# Substitutions in a minibinder against a GRF-like zinc ribbon protein

The target is a GRF-like zinc ribbon domain-containing protein from leotiomyceta.

Target sequence: MSVSFDSSGVRSERTLAPPPEEPPSCYRCGGVSELSVTRSSNRNGNAGRPFYKCRSCGKFLVFNDNRGNDPTNPECNCGSSSKRQVSGRSKTVAGRLHYVCRLGTCDFFSPCRDENGVDSVVNMDFVEKLSQLSFI

Starting binder sequence: MKKELEIEIKEKDKNGNELELKIKLEPKGNKQSFTHKLKYKSKDGKKIPSNIKQFLKEIIKNGSFNLDEKTKKRIDVILDLVFPGDEKKQ

Backbone model:
Amino acid sequence: MSVSFDSSGVRSERTLAPPPEEPPSCYRCGGVSELSVTRSSNRNGNAGRPFYKCRSCGKFLVFNDNRGNDPTNPECNCGSSSKRQVSGRSKTVAGRLHYVCRLGTCDFFSPCRDENGVDSVVNMDFVEKLSQLSFI
Amino acid sequence: MKKELEIEIKEKDKNGNELELKIKLEPKGNKQSFTHKLKYKSKDGKKIPSNIKQFLKEIIKNGSFNLDEKTKKRIDVILDLVFPGDEKKQ
Repeated sequence: MSVSFDSSGVRSERTLAPPPEEPPSCYRCGGVSELSVTRSSNRNGNAGRPFYKCRSCGKFLVFNDNRGNDPTNPECNCGSSSKRQVSGRSKTVAGRLHYVCRLGTCDFFSPCRDENGVDSVVNMDFVEKLSQLSFI
Repeated sequence: MKKELEIEIKEKDKNGNELELKIKLEPKGNKQSFTHKLKYKSKDGKKIPSNIKQFLKEIIKNGSFNLDEKTKKRIDVILDLVFPGDEKKQ
């Protein structure tokens, strides 16, 4: 006896949550943030990527794009869906997925873990493709 | 150039179980669009659970299909990214 399942042609869409509408205030020092752009020489998938950085203390706040802004992500401390990101090559564990505040208004951080509590880590050669698809 | 990812697996294991999985992912502005085709035939009488994501993870991880570890890891990540978890802690 055989049992079969067939799910042909299923099509879905997901609307990514927006980046901040205004430069966020620095949650570390209260200072004004300003828009900047990552260097074109960046090799962690962020070349040319816009971000907000505190003018006073230099704190990186958030990338100003919708990459990783899956509306089903866990909520940050600000009550909004979070932003999925990947650790860069210079971190202790490259390729680790995590969530941060989508708006840059708080220091929310939560590792992505599977159903067994194991950290989700992607191979760095897959990071570029996932970035192009806006998952990270 | 069109930014897309297409994964296609068509495998039969030594027990006669057959898996056909095709996933195509396309970004479009502030949207992500995906399509998938899943066809699975079981010769060993295993029940197909209602949770498609969990079912796919299990047969790819523990099945006897001839898939390399890199492919298994990529599919596992993609399933999590495309199908958000059914397990909502209350």

Nothing here rests on measurement; all structures and binding effects are predicted.

## Step 1: I52P

With I52P, the binder is predicted to bind about as tightly as the starting design, which remains the baseline. Ile52, in the binder's first helix, rests against target Phe5, whereas proline makes no lasting contact. This hydrophobic contact therefore appears dispensable.

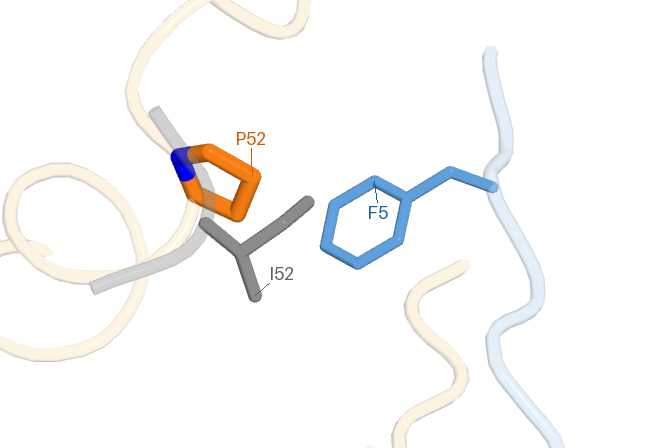
I52P beside target Phe5, with the old side chain in gray, the new one in orange and the target residue in blue. The close-ups each come from a single predicted structure, whose polar contacts are dashed; some don't hold up in repeat predictions, and the text doesn't count them.

## Step 2: L81H

L81H yields a far looser predicted binder than the baseline. Leu81, in the binder's second helix, lies against target Arg84, Leu130 and Phe135. Histidine keeps the backbone hydrogen bond to target Arg14 and adds a bond to target Asp70, but leaves Arg84 and Leu130. Binder Leu25 and Gln32 also lose contact with Phe135, suggesting that the polar ring disturbs a hydrophobic cluster.

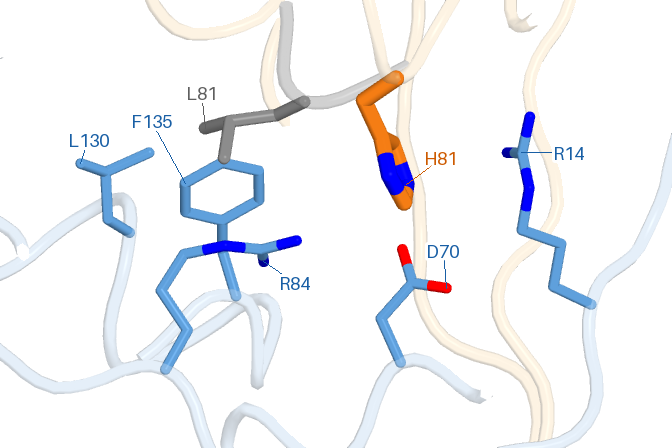
L81H with target Arg14, Asp70, Arg84, Leu130 and Phe135.

## Step 3: P27A, K43F and I52V

The P27A, K43F, I52V mutant is expected to bind far less avidly than the baseline. Beforehand, binder Pro27 meets target Leu133, binder Lys43 grazes the target's N-terminus, and binder Ile52 meets target Phe5. The variant cannot be placed reliably on the target, so contacts cannot assign the loss to any one substitution.

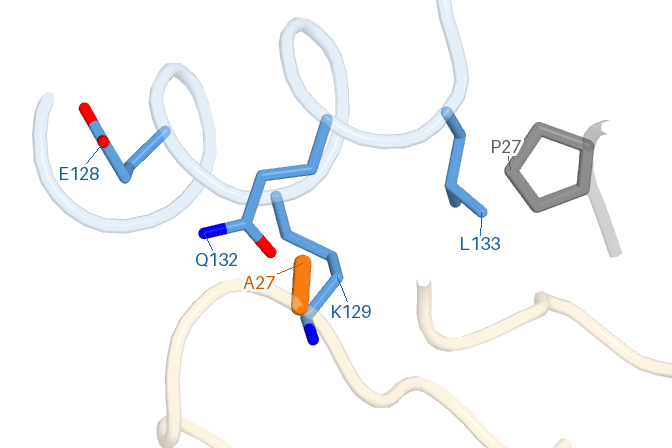
P27A overlaid on the earlier design's pose, near target Lys129, Gln132 and Leu133.

## Step 4: N15D, S33V and F34H

Against the baseline, the N15D, S33V, F34H variant roughly ties on predicted affinity and is not retained. In the binder's third strand, Val33 gains firmer contact with target Arg11, while His34 loses packing against target Ser12 but keeps their backbone hydrogen bond. Binder loop position 15 has no stable contact either way. The effects may be small or may cancel.

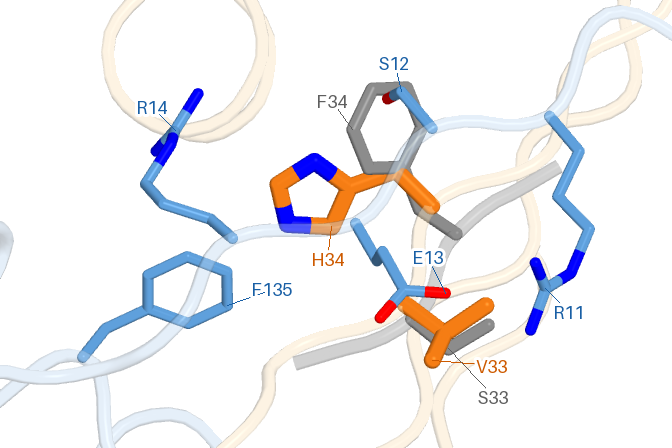
F34H and S33V with target Arg11, Ser12, Glu13, Arg14 and Phe135.

## Step 5: P27A, V82A and K88E

With P27A, V82A and K88E, the binder is predicted to bind more tightly and becomes the new baseline. Its Ala27 still touches target Leu133, its Ala82 keeps the backbone hydrogen bond to target Arg14, and its Glu88, like the earlier lysine, has no lasting target contact. Elsewhere, binder Lys31 trades a salt bridge with target Glu13 for a hydrogen bond to target Thr15, and binder Ser33 meets Glu13. The smaller side chains may let the third strand settle differently, but no single substitution can be credited.

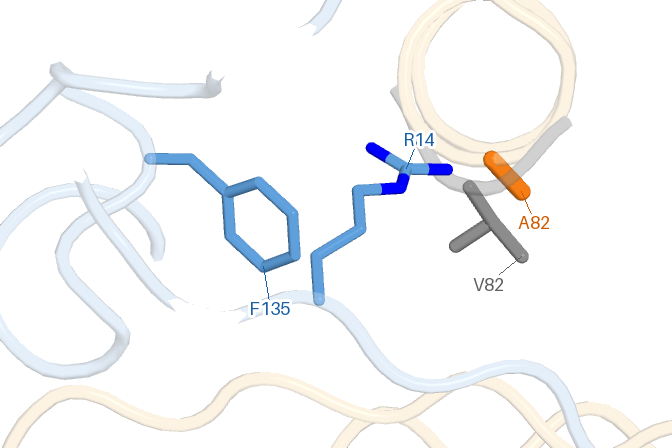
V82A with target Arg14 and Phe135.

## Step 6: A82Q

A82Q yields about as tight a predicted binder as the baseline, so alanine stays. The hydrogen bond to target Arg14 uses the binder's backbone and survives, which may explain the tolerance. The salt bridge from binder Arg74 to target Asp125 disappears without evident cost.

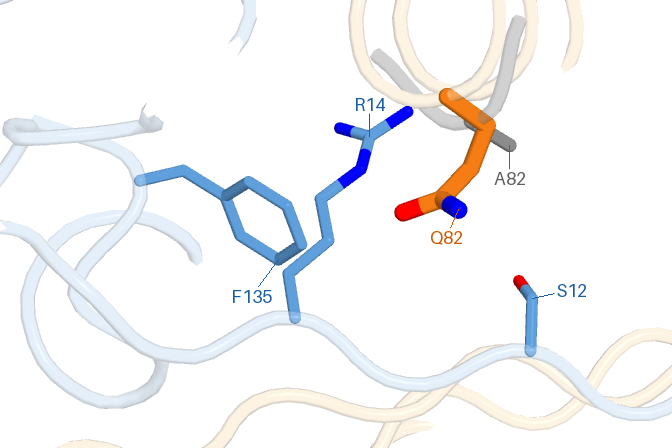
A82Q with target Ser12, Arg14 and Phe135.

## Step 7: Q32D

The Q32D mutant is expected to bind far less avidly than the baseline. Binder Gln32 pairs its backbone with target Arg14, lies against target Leu16 and Phe135, and hydrogen-bonds to the target backbone at Leu133 and Ser134. The variant has no reliable modelled placement. Aspartate is shorter, charged and unable to donate side-chain hydrogen bonds, so it probably suits these backbone groups poorly.

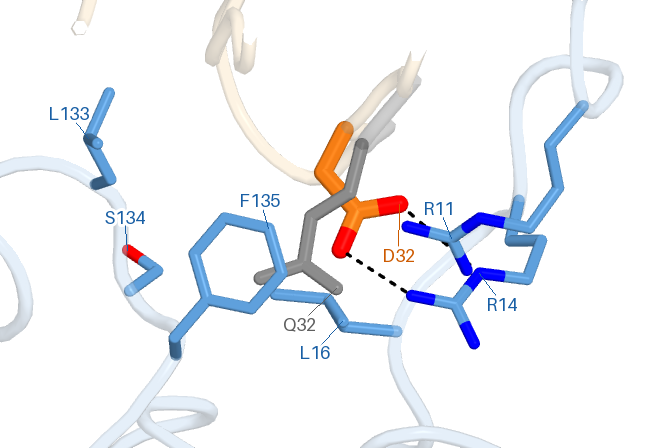
Q32D with target Arg14, Leu16, Leu133, Ser134 and Phe135.

## Step 8: K70R

Against the baseline, the K70R variant is about level on predicted affinity and is not kept. Both side chains form a salt bridge from the binder's second helix to target Asp125, so either positive group appears adequate.

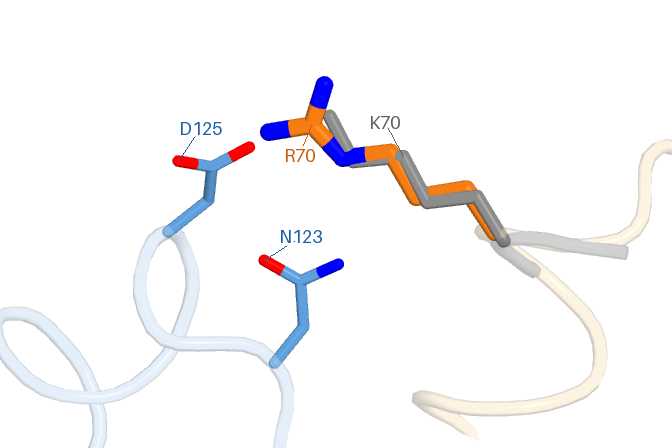
K70R with target Asn123 and Asp125.

## Step 9: Q32N, F34L and K57G

With Q32N, F34L and K57G, the binder is predicted to bind more loosely than the baseline. Its Asn32 retains the glutamine's hydrogen bonds but no longer reaches target Leu16, and its Leu34 preserves backbone pairing with target Ser12. Binder Gly57 removes a salt bridge to target Glu115 and may destabilize the first helix. These contributions cannot be separated.

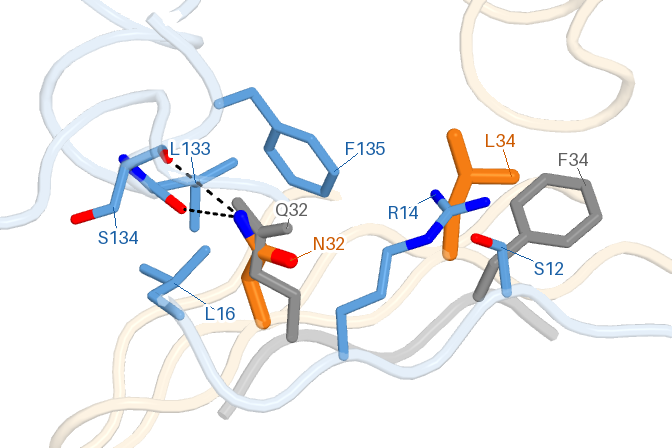
Q32N and F34L with target Ser12, Arg14, Leu16, Leu133, Ser134 and Phe135.

## Step 10: S42N

S42N gives a binder computed to be about as tight as the baseline, and serine stays. This third-strand position pairs with target Val3 through backbone atoms, which asparagine supplies equally well.

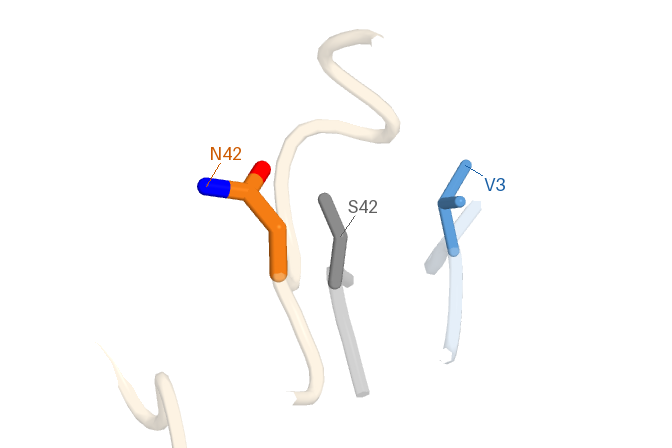
S42N beside target Val3.

## Step 11: H36M

The H36M mutant is expected to bind more avidly and is carried forward as the baseline. In the binder's third strand, His36 hydrogen-bonds to target Ser7, pairs with the target backbone at Gly9 and Val10, and leans on Val10. Methionine keeps only the Val10 backbone pairing, so local contacts do not explain the gain. The benefit may be indirect: binder Gln32 adds hydrogen bonding and packing with target Arg14, and binder Ala82 now meets target Phe135.

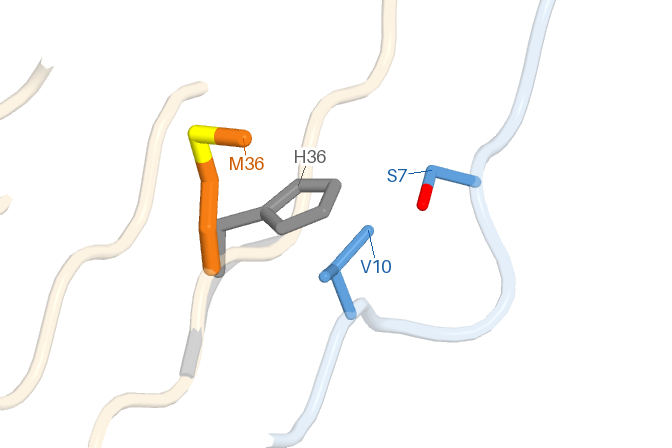
H36M with target Ser7 and Val10.

## Step 12: F34Y, L38I and K73F

Against the baseline, the F34Y, L38I, K73F variant loses on predicted affinity. Binder Tyr34 adds a hydrogen bond to target Arg14, binder Ile38 keeps the leucine's contacts with target Phe5 and Ser7, and binder Phe73 newly reaches target Val121, Val122 and Asn123. However, binder Gln32 loses its added interactions with Arg14. Tyrosine may compete for that arginine, although this step does not isolate it.

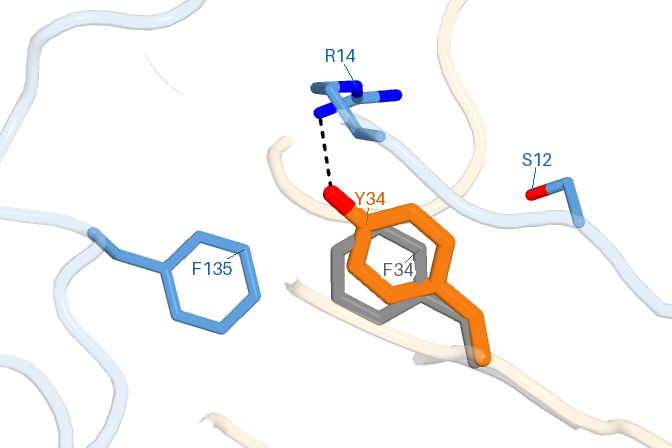
F34Y with target Ser12, Arg14 and Phe135.

## Step 13: K3V

With K3V, the binder is predicted to bind far more loosely than the baseline. Lys3, in the binder's N-terminal loop, only brushes target Gln132 and Leu133, and the variant cannot be positioned with confidence. Such marginal contacts do not explain so large a loss.

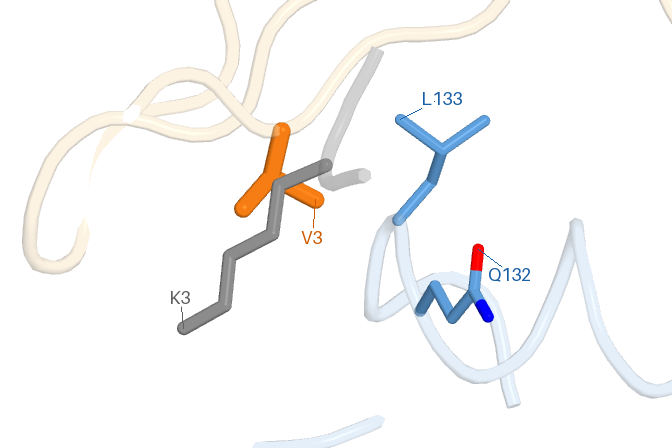
K3V overlaid on the earlier design's pose, near target Gln132 and Leu133.

## Step 14: K2R

K2R yields about as tight a predicted binder as the baseline and is not retained. Neither side chain engages the target stably from this loop position, and the positive charge is conserved.

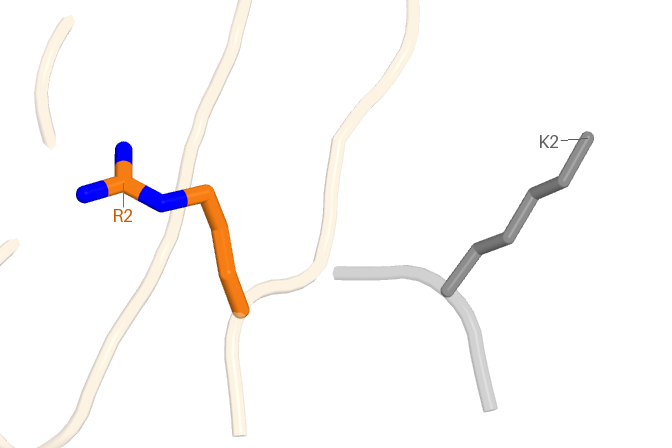
K2R with the old binder overlaid on the new pose and no target residue near enough to draw.

## Step 15: Q32L, M36H and V77L

The Q32L, M36H, V77L mutant is expected to bind less avidly than the baseline. Binder Leu32 still lies against target Leu16 and Phe135, but its side chain cannot hydrogen-bond to target Arg14, Leu133 or Ser134. Binder His36 regains its earlier contacts, reversing a favorable substitution. Either change could account for the loss. Binder Leu77 reaches beyond target Val122 to target Leu97 and Phe126, but its own effect is unresolved.

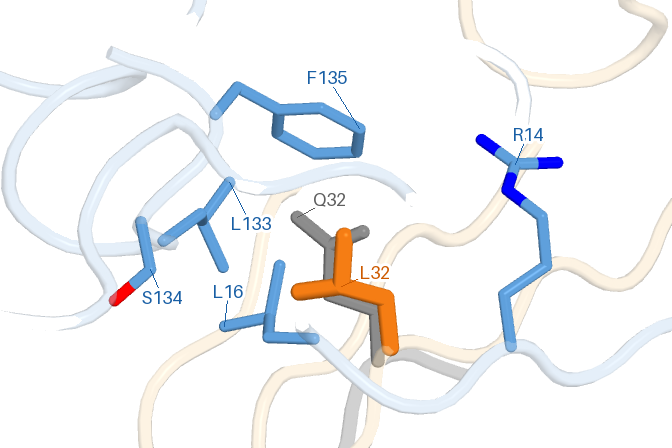
Q32L with target Arg14, Leu16, Leu133, Ser134 and Phe135.

## Step 16: R74V

Against the baseline, the R74V variant falls behind on predicted affinity. Valine keeps the contact with target Phe126 but gives up the salt bridge to target Asp125. That bridge also vanishes with A82Q at no evident cost, so valine's shorter reach or lower helix propensity may contribute.

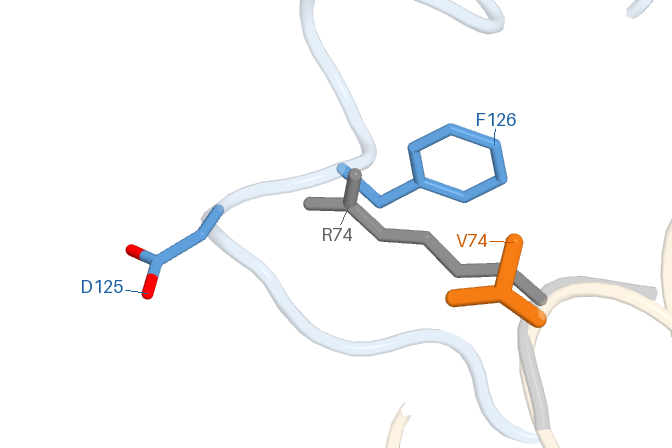
R74V with target Asp125 and Phe126.

## Step 17: E26I, T35S and L81N

With E26I, T35S and L81N, the binder is predicted to bind far more loosely than the baseline. Binder strand positions 26 and 35 have at most glancing contacts before and after. Binder Asn81 gains a hydrogen bond to target Arg84 but loses target Leu130, while binder Gln32 and Ile78 separate from target Phe135 and Phe126, respectively. The resemblance to L81H suggests that polarity at position 81 is costly, though the other substitutions may contribute.

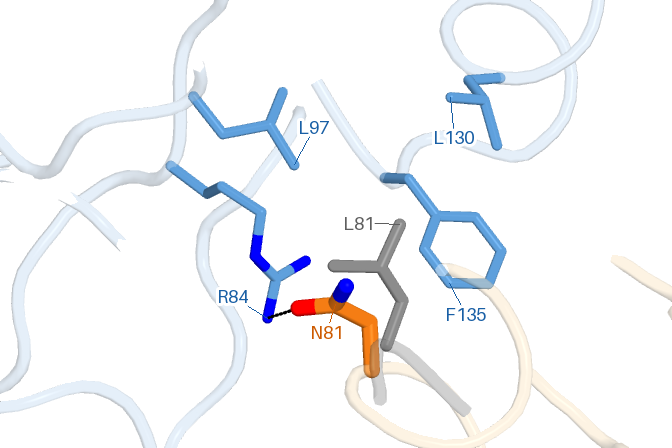
L81N with target Arg84, Leu97, Leu130 and Phe135.

## Final design: P27A, H36M, V82A and K88E

The best design is the baseline from step 11, which is predicted to bind far more tightly than the starting binder.

Final sequence: MKKELEIEIKEKDKNGNELELKIKLEAKGNKQSFTMKLKYKSKDGKKIPSNIKQFLKEIIKNGSFNLDEKTKKRIDVILDLAFPGDEEKQ

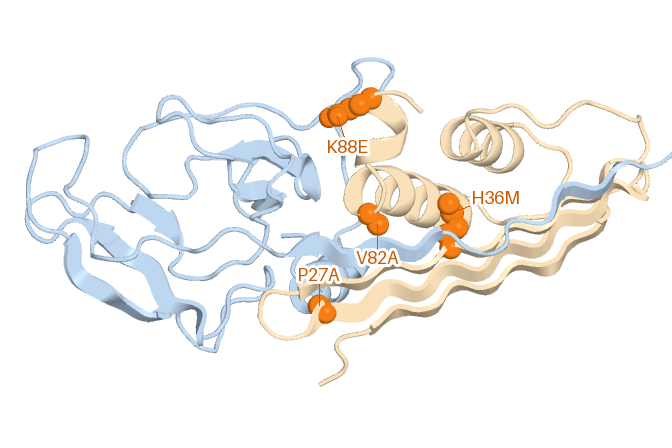
The final complex, with the target in pale blue, the binder in pale orange and the side chains from P27A, H36M, V82A and K88E as orange spheres.

The predictions favor a binder whose residues 30 to 42 pair backbone to backbone along target Val3 to Leu16. Within that stretch they favor glutamine at 32, which combines reach with hydrogen bonding, and methionine over histidine at 36, while position 42 accepts serine or asparagine.

They also favor nonpolar cover for target Phe126, Leu130, Leu133 and Phe135, supplied by binder Leu81 together with Leu5, Leu25 and Ile78. Alanines at binder positions 27 and 82 fit this surface, although their benefit is seen only jointly with K88E. Opposite target Asp125, binder position 70 takes lysine or arginine, and position 74 prefers arginine to valine.

The predictions argue against aspartate at binder position 32, polar side chains at 81 and, for unclear reasons, valine at 3. Variants that add contacts while disturbing those of binder Gln32 are repeatedly predicted to bind more weakly.